Client: The target is the bacterial Stage III sporulation protein D: MHEQIRRRCVRLGRLLIETNLTVRALANATGYSKSTVHKDLTERLPNVDPGLSEQVAKILAYHKSIRHLRGGEATRQKWKNETPKQQADA

The starting antibody Fv is: VH: QVQLVQSGAEVKKPGASVKVSCKASGYSSRFNLYNWMRQAPGQGLEWMGWINLSFENSKYADKFQGRVTFTLDTSISTAYMELSRLRSDDTAVYYCARPRNPGREALDYWGQGTLVTVSS VL: DVVMTQSPLSLPVTLGQPASISCRSSQSLLDDYGYNVLHWYLQKPGQSPQLLIYKASNRASGVPDRFSGSGSGTDFTLKISRVEAEDVGVYYCMQNLELPITFGQGTKLEIK

Structure prediction before any mutation:
Amino acid sequence: MHEQIRRRCVRLGRLLIETNLTVRALANATGYSKSTVHKDLTERLPNVDPGLSEQVAKILAYHKSIRHLRGGEATRQKWKNETPKQQADA
Amino acid sequence: QVQLVQSGAEVKKPGASVKVSCKASGYSSRFNLYNWMRQAPGQGLEWMGWINLSFENSKYADKFQGRVTFTLDTSISTAYMELSRLRSDDTAVYYCARPRNPGREALDYWGQGTLVTVSS
Amino acid sequence: DVVMTQSPLSLPVTLGQPASISCRSSQSLLDDYGYNVLHWYLQKPGQSPQLLIYKASNRASGVPDRFSGSGSGTDFTLKISRVEAEDVGVYYCMQNLELPITFGQGTKLEIK
């Protein structure tokens, strides 16, 4: 019986895609622990909604790729590497 | 552009409750995280908590736990903060604020503030 | 709770001169993704706070380039390269890495 967990995984995945948040920021915004959010998005979501999981993985990979950058550096890197516009205020 | 318009000033007796509204207008993100702060006269800013529309949950700072309640009315784009069992040291300007987008994590939009005066 | 400590608390400045405000946190504000979750606000007399700098060094829209933020971890600085009359007010740093969100005590900038 995992229906509540399945719904949570989908809601977290959709929110991550809409907001481009880090796992930490998503945990803070939703009130779940960082480990719960991470597990839901990386371990549980692939079995619940594989298509959504693939999109989520791209966001998580993006954040890992800029981990060594500071806030200002991350903004500059995004401008240099961004081909399509990312709407951060959606 | 989002504008946050708060309800007007209130004068209350100790022991009463106050409910402050914060109405959003203009384009709004699907992610709605409304933060509440207060500022006593001549003092700094103090975070009271937030309410999250997307997950329909709230977080309250420990100091206010049990006395404050946040609610939302999505049909009129309005957040509410209700503070009960008012004391004279609750006299402050109360602000609602929210980020432009969650990735900022900063509070871009602030209401104009609502003065609540608690006096006998 | 993360304690935010600003210095100075009072900052009289001559017009056209630079100003510098320090903010220190009781623990690192650098997250696992390399973001410093530290923001700067200006509250002009009689107004609501307005965002100046987010995530340590990024200027918010409409903020003049004479404002800059720097620092990482526990030690952050807001600089104004040339103070103008409209810069008068109270400056606050804020952290949003951990709840509760906490603010510095404020730095009151005045023209002397």
């Amino acid at each position: 019986m995992h229906e509540q967990i399945r719904r949570r995984c989908v809601r977290l995945g959709r929110l991550l895609i809409e907001t481009n948040l880090t796992v930490r920021a998503l945990a803070n915004a939703t009130g779940y622990s960082k480990s719960t959010v991470h597990k839901d998005l990386t371990e549980r979501l692939p079995n619940v909604d594989p298509g959504l999981s693939e999109q989520v993985a791209k966001i998580l990979a993006y954040h890992k790729s800029i981990r060594h950058l500071r806030g200002g550096e991350a903004t500059r890197q995004k401008w240099k590497n961004e081909t399509p516009k990312q709407q951060a205020d959606a | 552009q989002v504008q946050l318009v708060q309800s007007g000033a209130e004068v209350k007796k100790p022991g009463a409750s106050v409910k402050v509204s914060c109405k959003a207008s203009g384009y709004s993100s699907r992610f709605n995280l409304y933060n509440w702060m207060r500022q006593a006269p001549g003092q700094g800013l103090e975070w009271m908590g937030w309410i999250n529309l997307s997950f329909e949950n709230s977080k309250y700072a420990d100091k206010f736990q049990g006395r404050v309640t946040f609610t939302l009315d999505t049909s009129i784009s309005t957040a509410y903060m209700e503070l009960s069992r008012l004391r004279s040291d609750d006299t402050a300007v109360y602000y609602c604020a929210r980020p432009r987008n969650p990735g900022r994590e900063a509070l871009d939009y602030w209401g104009q503030g609502t003065l609540v005066t608690v006096s006998s | 709770d993360v304690v935010m400590t600003q210095s100075p608390l009072s900052l009289p400045v001559t017009l056209g001169q630079p100003a510098s405000i320090s903010c220190r946190s009781s623990q690192s504000l650098l997250d696992d993704y390399g973001y410093n979750v530290l923001h700067w606000y200006l509250q002009k007399p009689g107004q609501s706070p307005q965002l100046l700098i987010y995530k340590a060094s990024n200027r918010a829209s409409g903020v003049p380039d004479r404002f800059s933020g720097s620092g990482s971890g526990t030690d952050f600085t807001l600089k104004i390269s040339r103070v103008e009359a409209e810069d008068v007010g109270v400056y606050y740093c804020m952290q949003n890495l951990e709840l509760p969100i906490t603010f510095g005590q404020g730095t009151k900038l005045e023209i002397k």

What is the site like?

Consultant: It is largely helical. The VH CDR-H2 loop covers target Arg11, Leu12, Leu15 and Ala29 through Tyr32, while acidic side chains from both antibody chains meet target Arg24. All structures and outcomes here are model predictions, untested by experiment. Numbering is sequential along each chain, and residues without a VH or VL label belong to the target.

Client: What does methionine in place of VH Phe55 do?

Consultant: Predicted affinity increases greatly, and this becomes the working design. Methionine keeps the ring's contacts with Arg11, Leu12, Thr30 and Tyr32. The pose shifts, VH Ser54 takes over the Leu15 contact while losing its backbone hydrogen bond to Arg11, and VH Glu56 forms a salt bridge with that arginine. A flexible hydrophobic chain may let the loop settle better.

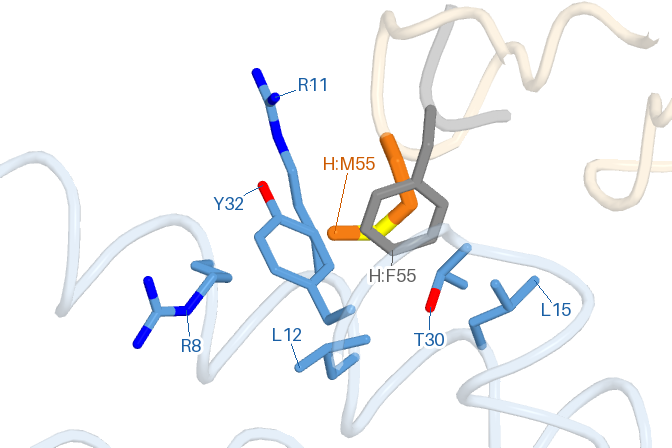
Methionine (orange) in place of VH Phe55 (gray), with target Arg11, Leu12, Leu15, Thr30 and Tyr32 (blue). Dashes in these pictures mark polar contacts in a single prediction; the text counts only contacts that most of the models share.

Client: And aspartate in place of VH Asn52?

Consultant: The calculation disfavors it. Asparagine hydrogen-bonds to the Ala29 backbone, whereas aspartate only grazes Ala29 and Thr30. The position probably needs the amide's hydrogen-bond donor, which a carboxylate lacks.

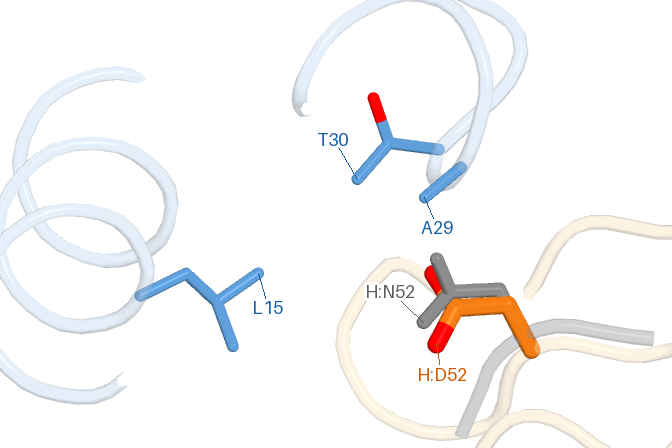
Aspartate in place of VH Asn52, with target Ala29 and Thr30.

Client: How does asparagine in place of VH Trp50 fare?

Consultant: It comes out behind in the prediction. The indole lies across Ala29, Thr30 and Gly31; asparagine instead hydrogen-bonds to the Asn28 backbone. The pose moves, and VL Asp32 loses its links to Lys34 and Arg67. The new bond seems a poor trade for broad packing.

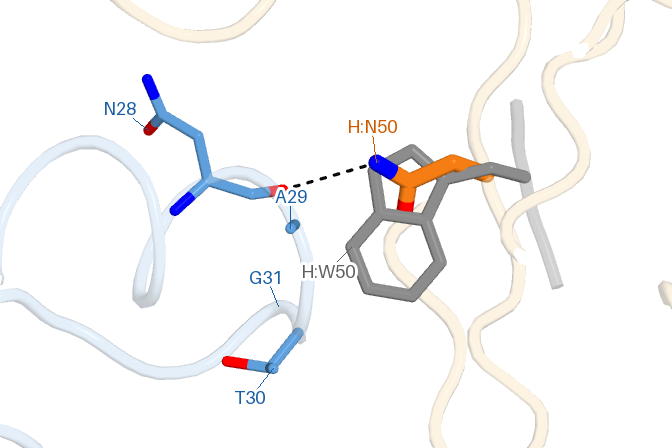
Asparagine in place of VH Trp50, with target Asn28 through Gly31.

Client: What about phenylalanine in place of VH Ser29 together with aspartate in place of VH Glu105?

Consultant: The pair is computed to be very unfavorable. Neither residue at VH position 29 makes lasting target contact. Aspartate preserves the Arg24 salt bridge but loses glutamate's packing against Ala25, and VH Arg100 stops resting on Asp89. Shorter reach may matter, but the mutations cannot be judged separately.

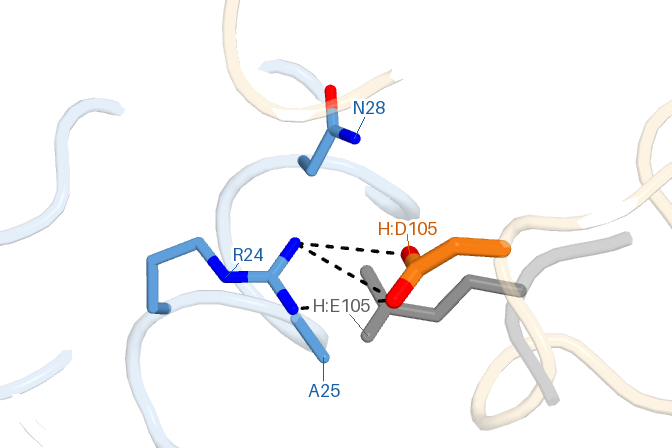
Aspartate in place of VH Glu105, with target Arg24, Ala25 and Asn28.

Client: Isoleucine in place of VL Val37?

Consultant: Predicted affinity decreases sharply. Isoleucine presses against Arg24, which valine only brushes, but the VH Glu56 salt bridge disappears, along with packing by VH Glu105 on Ala25 and VL Leu99 on Asn28. Extra bulk here may unsettle the wider interface.

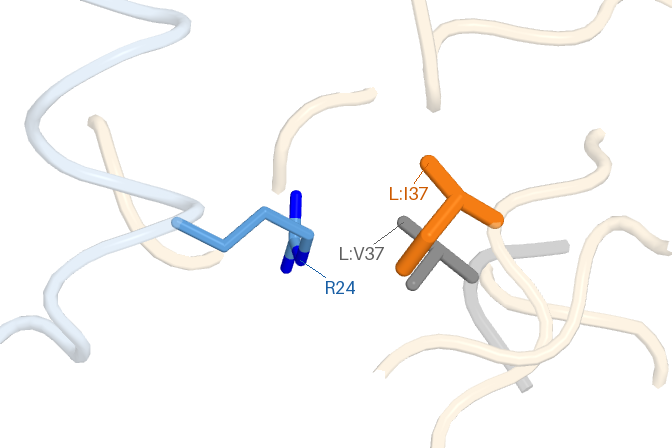
Isoleucine in place of VL Val37, with target Arg24.

Client: What happens with leucine in place of VH Met55?

Consultant: It is strongly disfavored by the calculation. No reliable pose emerges to compare with methionine's fit among Arg11, Leu12, Thr30 and Tyr32. Leucine's branching may be the difficulty, since both side chains are hydrophobic.

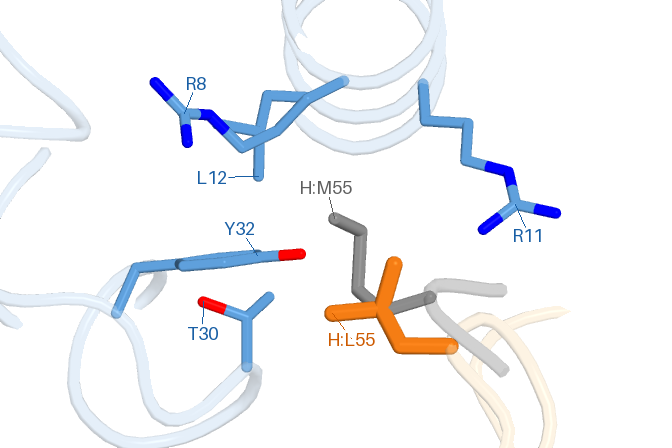
Leucine in place of VH Met55, with target Arg11, Leu12, Thr30 and Tyr32.

Client: And aspartate in place of VH Leu33?

Consultant: That comes out far behind in the prediction. Leucine rests against Ala29, while aspartate finds no stable partner. A charge is probably costly beside this small nonpolar side chain.

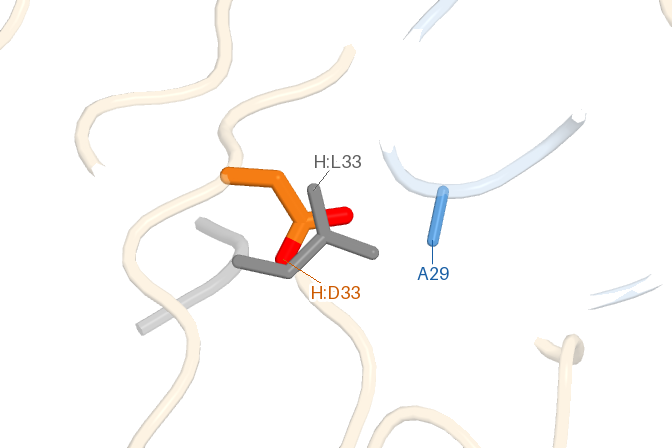
Aspartate in place of VH Leu33, with target Ala29.

Client: The next round has glutamate in place of VL Asp31 and leucine in place of VL Val37. What follows?

Consultant: A large decrease in predicted affinity. In the working design, the aspartate packs and forms a salt bridge with Arg24, with the valine close by. The mutant cannot be placed with confidence, so its contacts are unknown. Crowding around Arg24 is plausible, but neither mutation can be blamed alone.

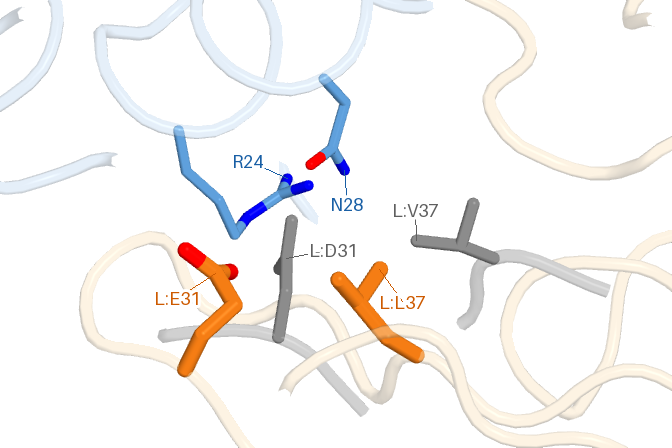
Glutamate in place of VL Asp31 and leucine in place of VL Val37, with target Arg24 and Asn28.

Client: Valine in place of VL Asn58?

Consultant: The prediction is essentially unchanged, so asparagine stays. It has no persistent target contact, and valine merely skims Lys80, suggesting a peripheral position.

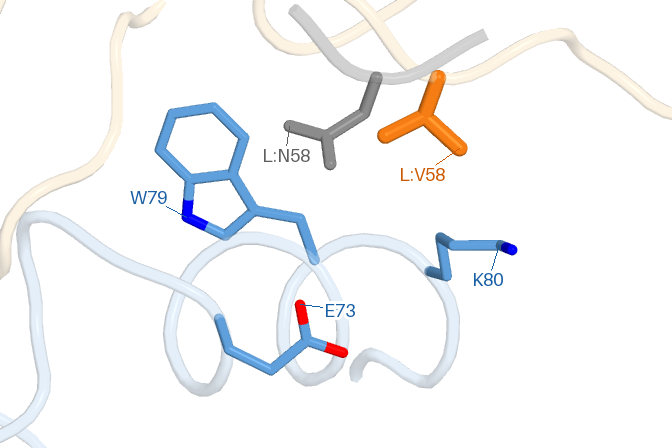
Valine in place of VL Asn58, with target Glu73, Trp79 and Lys80.

Client: How about tyrosine in place of VH Asn57?

Consultant: It is computed to be highly unfavorable. A hydrogen bond to the Thr30 backbone gives way to ring packing on Ala29, Thr30 and Gly31. In the altered pose, VH Trp50 loses Thr30, VH Ser54 loses Leu15, and the VH Glu56 salt bridge breaks. The ring appears to displace useful neighbors.

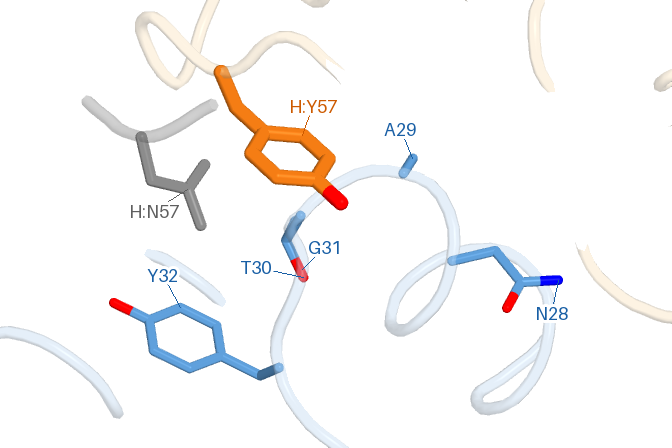
Tyrosine in place of VH Asn57, with target Asn28 through Tyr32.

Client: Lysine in place of VH Arg30?

Consultant: They come out about level in the prediction, and arginine is retained. Both are positively charged, and both make only glancing contact with Glu18 in this comparison.

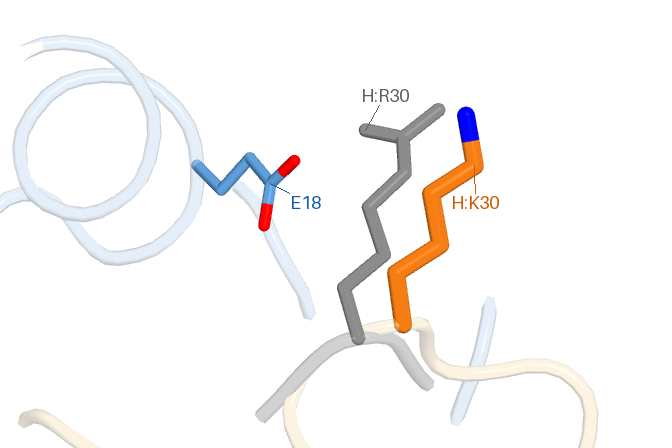
Lysine in place of VH Arg30, with target Glu18.

Client: What about serine in place of VH Gly103?

Consultant: It is favored by the calculation and joins the working design. Glycine lightly touches Leu21; serine brushes Thr19 as well. Such faint contacts do not explain the gain, though serine might steady CDR-H3 by limiting backbone freedom.

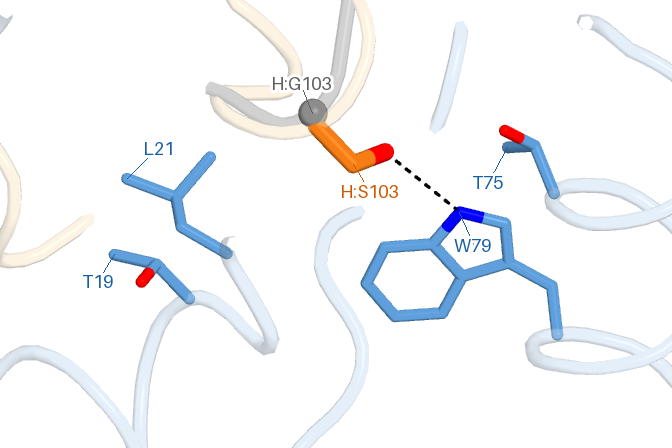
Serine in place of VH Gly103, with target Thr19 and Leu21.

Client: And glutamine in place of VH Ser54, with phenylalanine in place of VL Ala60?

Consultant: Together they come out ahead in the prediction, and both are carried forward. Glutamine lies against Leu15 as serine does, while VL position 60 has no steady hold on the target either way. VH Glu56 adds packing on Arg11, VH Lys59 meets Gly31, and VL Asn96 gains a hydrogen bond to Asn28, although VH Phe31 loses Leu15. The benefit may lie in these scattered adjustments, and neither mutation can be credited alone.

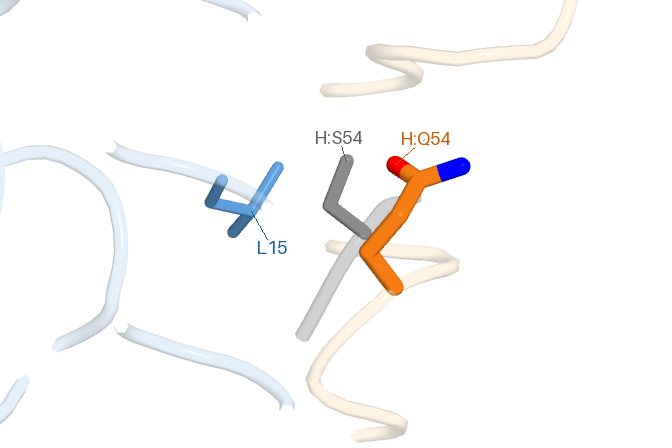
Glutamine in place of VH Ser54, with target Leu15.

Client: Tryptophan in place of VL Tyr35?

Consultant: Predicted affinity hardly moves, so tyrosine stays. It just reaches Ile66, whereas tryptophan lies against Arg76 and Lys80 in a shifted pose that also brings VH Pro102 onto Leu21. Added contact need not mean a better design.

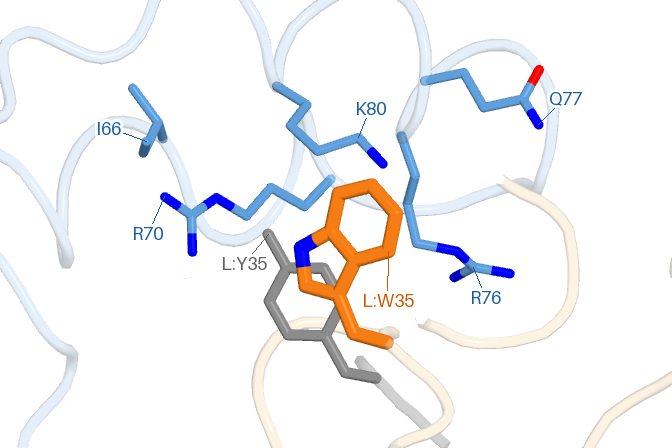
Tryptophan in place of VL Tyr35, with target Ile66, Arg76 and Lys80.

Client: Alanine in place of VL Leu30?

Consultant: The mutation is computed to be roughly neutral and is not kept. Neither side chain engages the target consistently, which probably explains the tolerance.

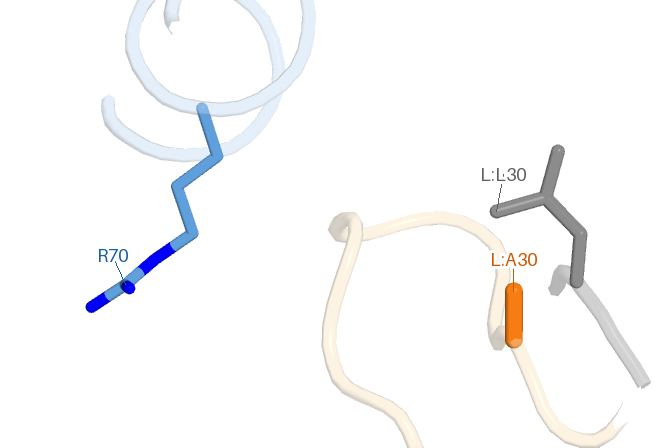
Alanine in place of VL Leu30, with target Arg70.

Client: What does leucine in place of VH Lys59 do?

Consultant: The calculation shows little difference, and lysine remains. The Gly31 contact goes, and the pose shifts, breaking the VL Asp32 salt bridge to Lys34. Meanwhile, VH Phe31 regains Leu15 and hydrogen bonds around Asn28 change partners. Gains and losses may cancel.

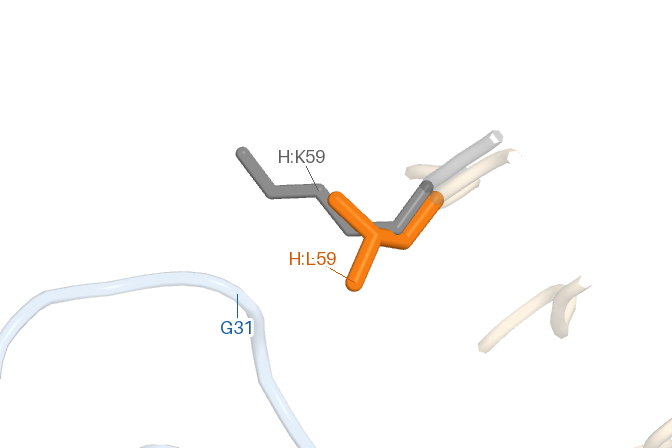
Leucine in place of VH Lys59, with target Gly31.

Client: Glutamate in place of VL Asp32?

Consultant: It is a near tie in the prediction, so the working design keeps aspartate. Either acid pairs with Lys34, and glutamate's added backbone hydrogen bond to Arg67 brings no evident advantage.

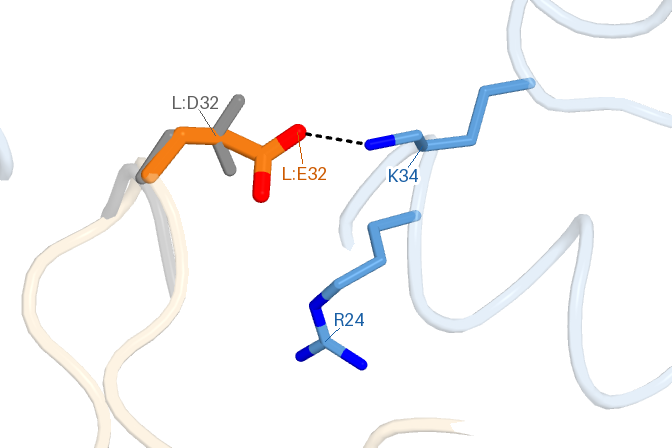
Glutamate in place of VL Asp32, with target Arg24 and Lys34 and the earlier binder overlaid on the new pose.

Client: And tyrosine in place of VH Met55?

Consultant: Predicted affinity decreases steeply. Tyrosine touches the same residues as methionine and adds hydrogen bonds to the Arg11 and Leu12 backbone. However, the pose changes, VH Glu56 loses its packing and salt bridge with Arg11, and VH Lys59 leaves Gly31. As with phenylalanine, a rigid ring may keep the loop from seating well.

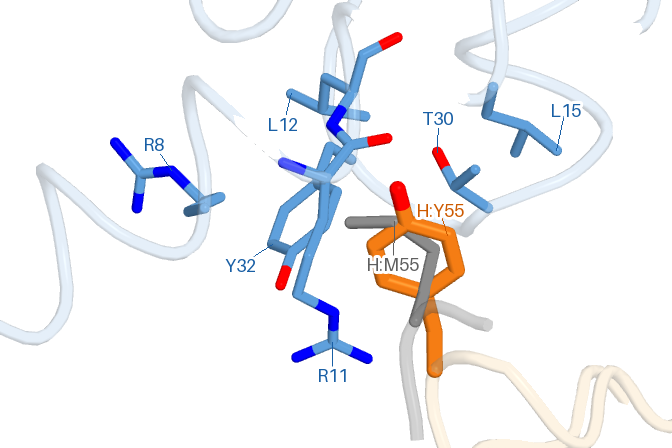
Tyrosine in place of VH Met55, with target Arg11, Leu12, Leu15, Thr30 and Tyr32.

Client: Which design is best overall?

Consultant: The one carrying VH Gln54, VH Met55, VH Ser103 and VL Phe60. It comes out far ahead of the start in the prediction, with a confidently modelled interface: VH: QVQLVQSGAEVKKPGASVKVSCKASGYSSRFNLYNWMRQAPGQGLEWMGWINLQMENSKYADKFQGRVTFTLDTSISTAYMELSRLRSDDTAVYYCARPRNPSREALDYWGQGTLVTVSS VL: DVVMTQSPLSLPVTLGQPASISCRSSQSLLDDYGYNVLHWYLQKPGQSPQLLIYKASNRFSGVPDRFSGSGSGTDFTLKISRVEAEDVGVYYCMQNLELPITFGQGTKLEIK

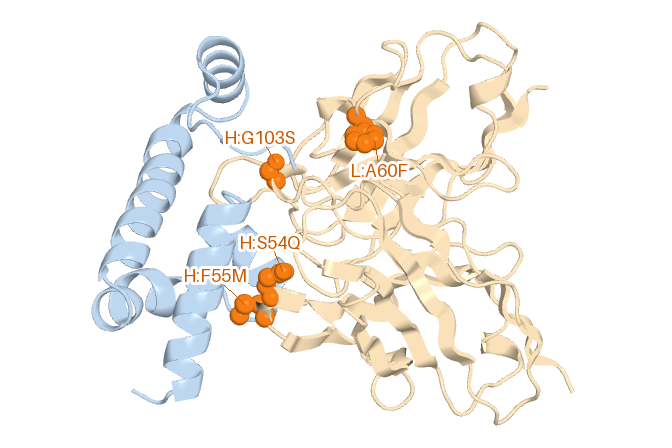
The final complex, with the target pale blue, the binder pale orange and the mutated side chains as orange spheres.

Client: So what does this target want from a binder?

Consultant: The predictions favor flexible, unbranched methionine at VH position 55, in the patch formed by Arg11, Leu12, Leu15, Thr30 and Tyr32, with VH Glu56 free to pair with Arg11. Along Ala29 to Gly31, they favor nonpolar packing from VH Trp50 and VH Leu33, plus the small amides of VH Asn52 and VH Asn57 bonding to the target backbone.

The preferred design also meets Arg24 with acidic VH Glu105 and VL Asp31 beside a compact VL Val37, although those acids are never varied alone. Either acid at VL position 32 suits Lys34.

The calculations argue against rings or leucine at VH position 55, aspartate beside Ala29, a small polar replacement for VH Trp50, and added bulk at VH position 57 or VL position 37. They favor keeping this network intact over adding local contacts that disturb it.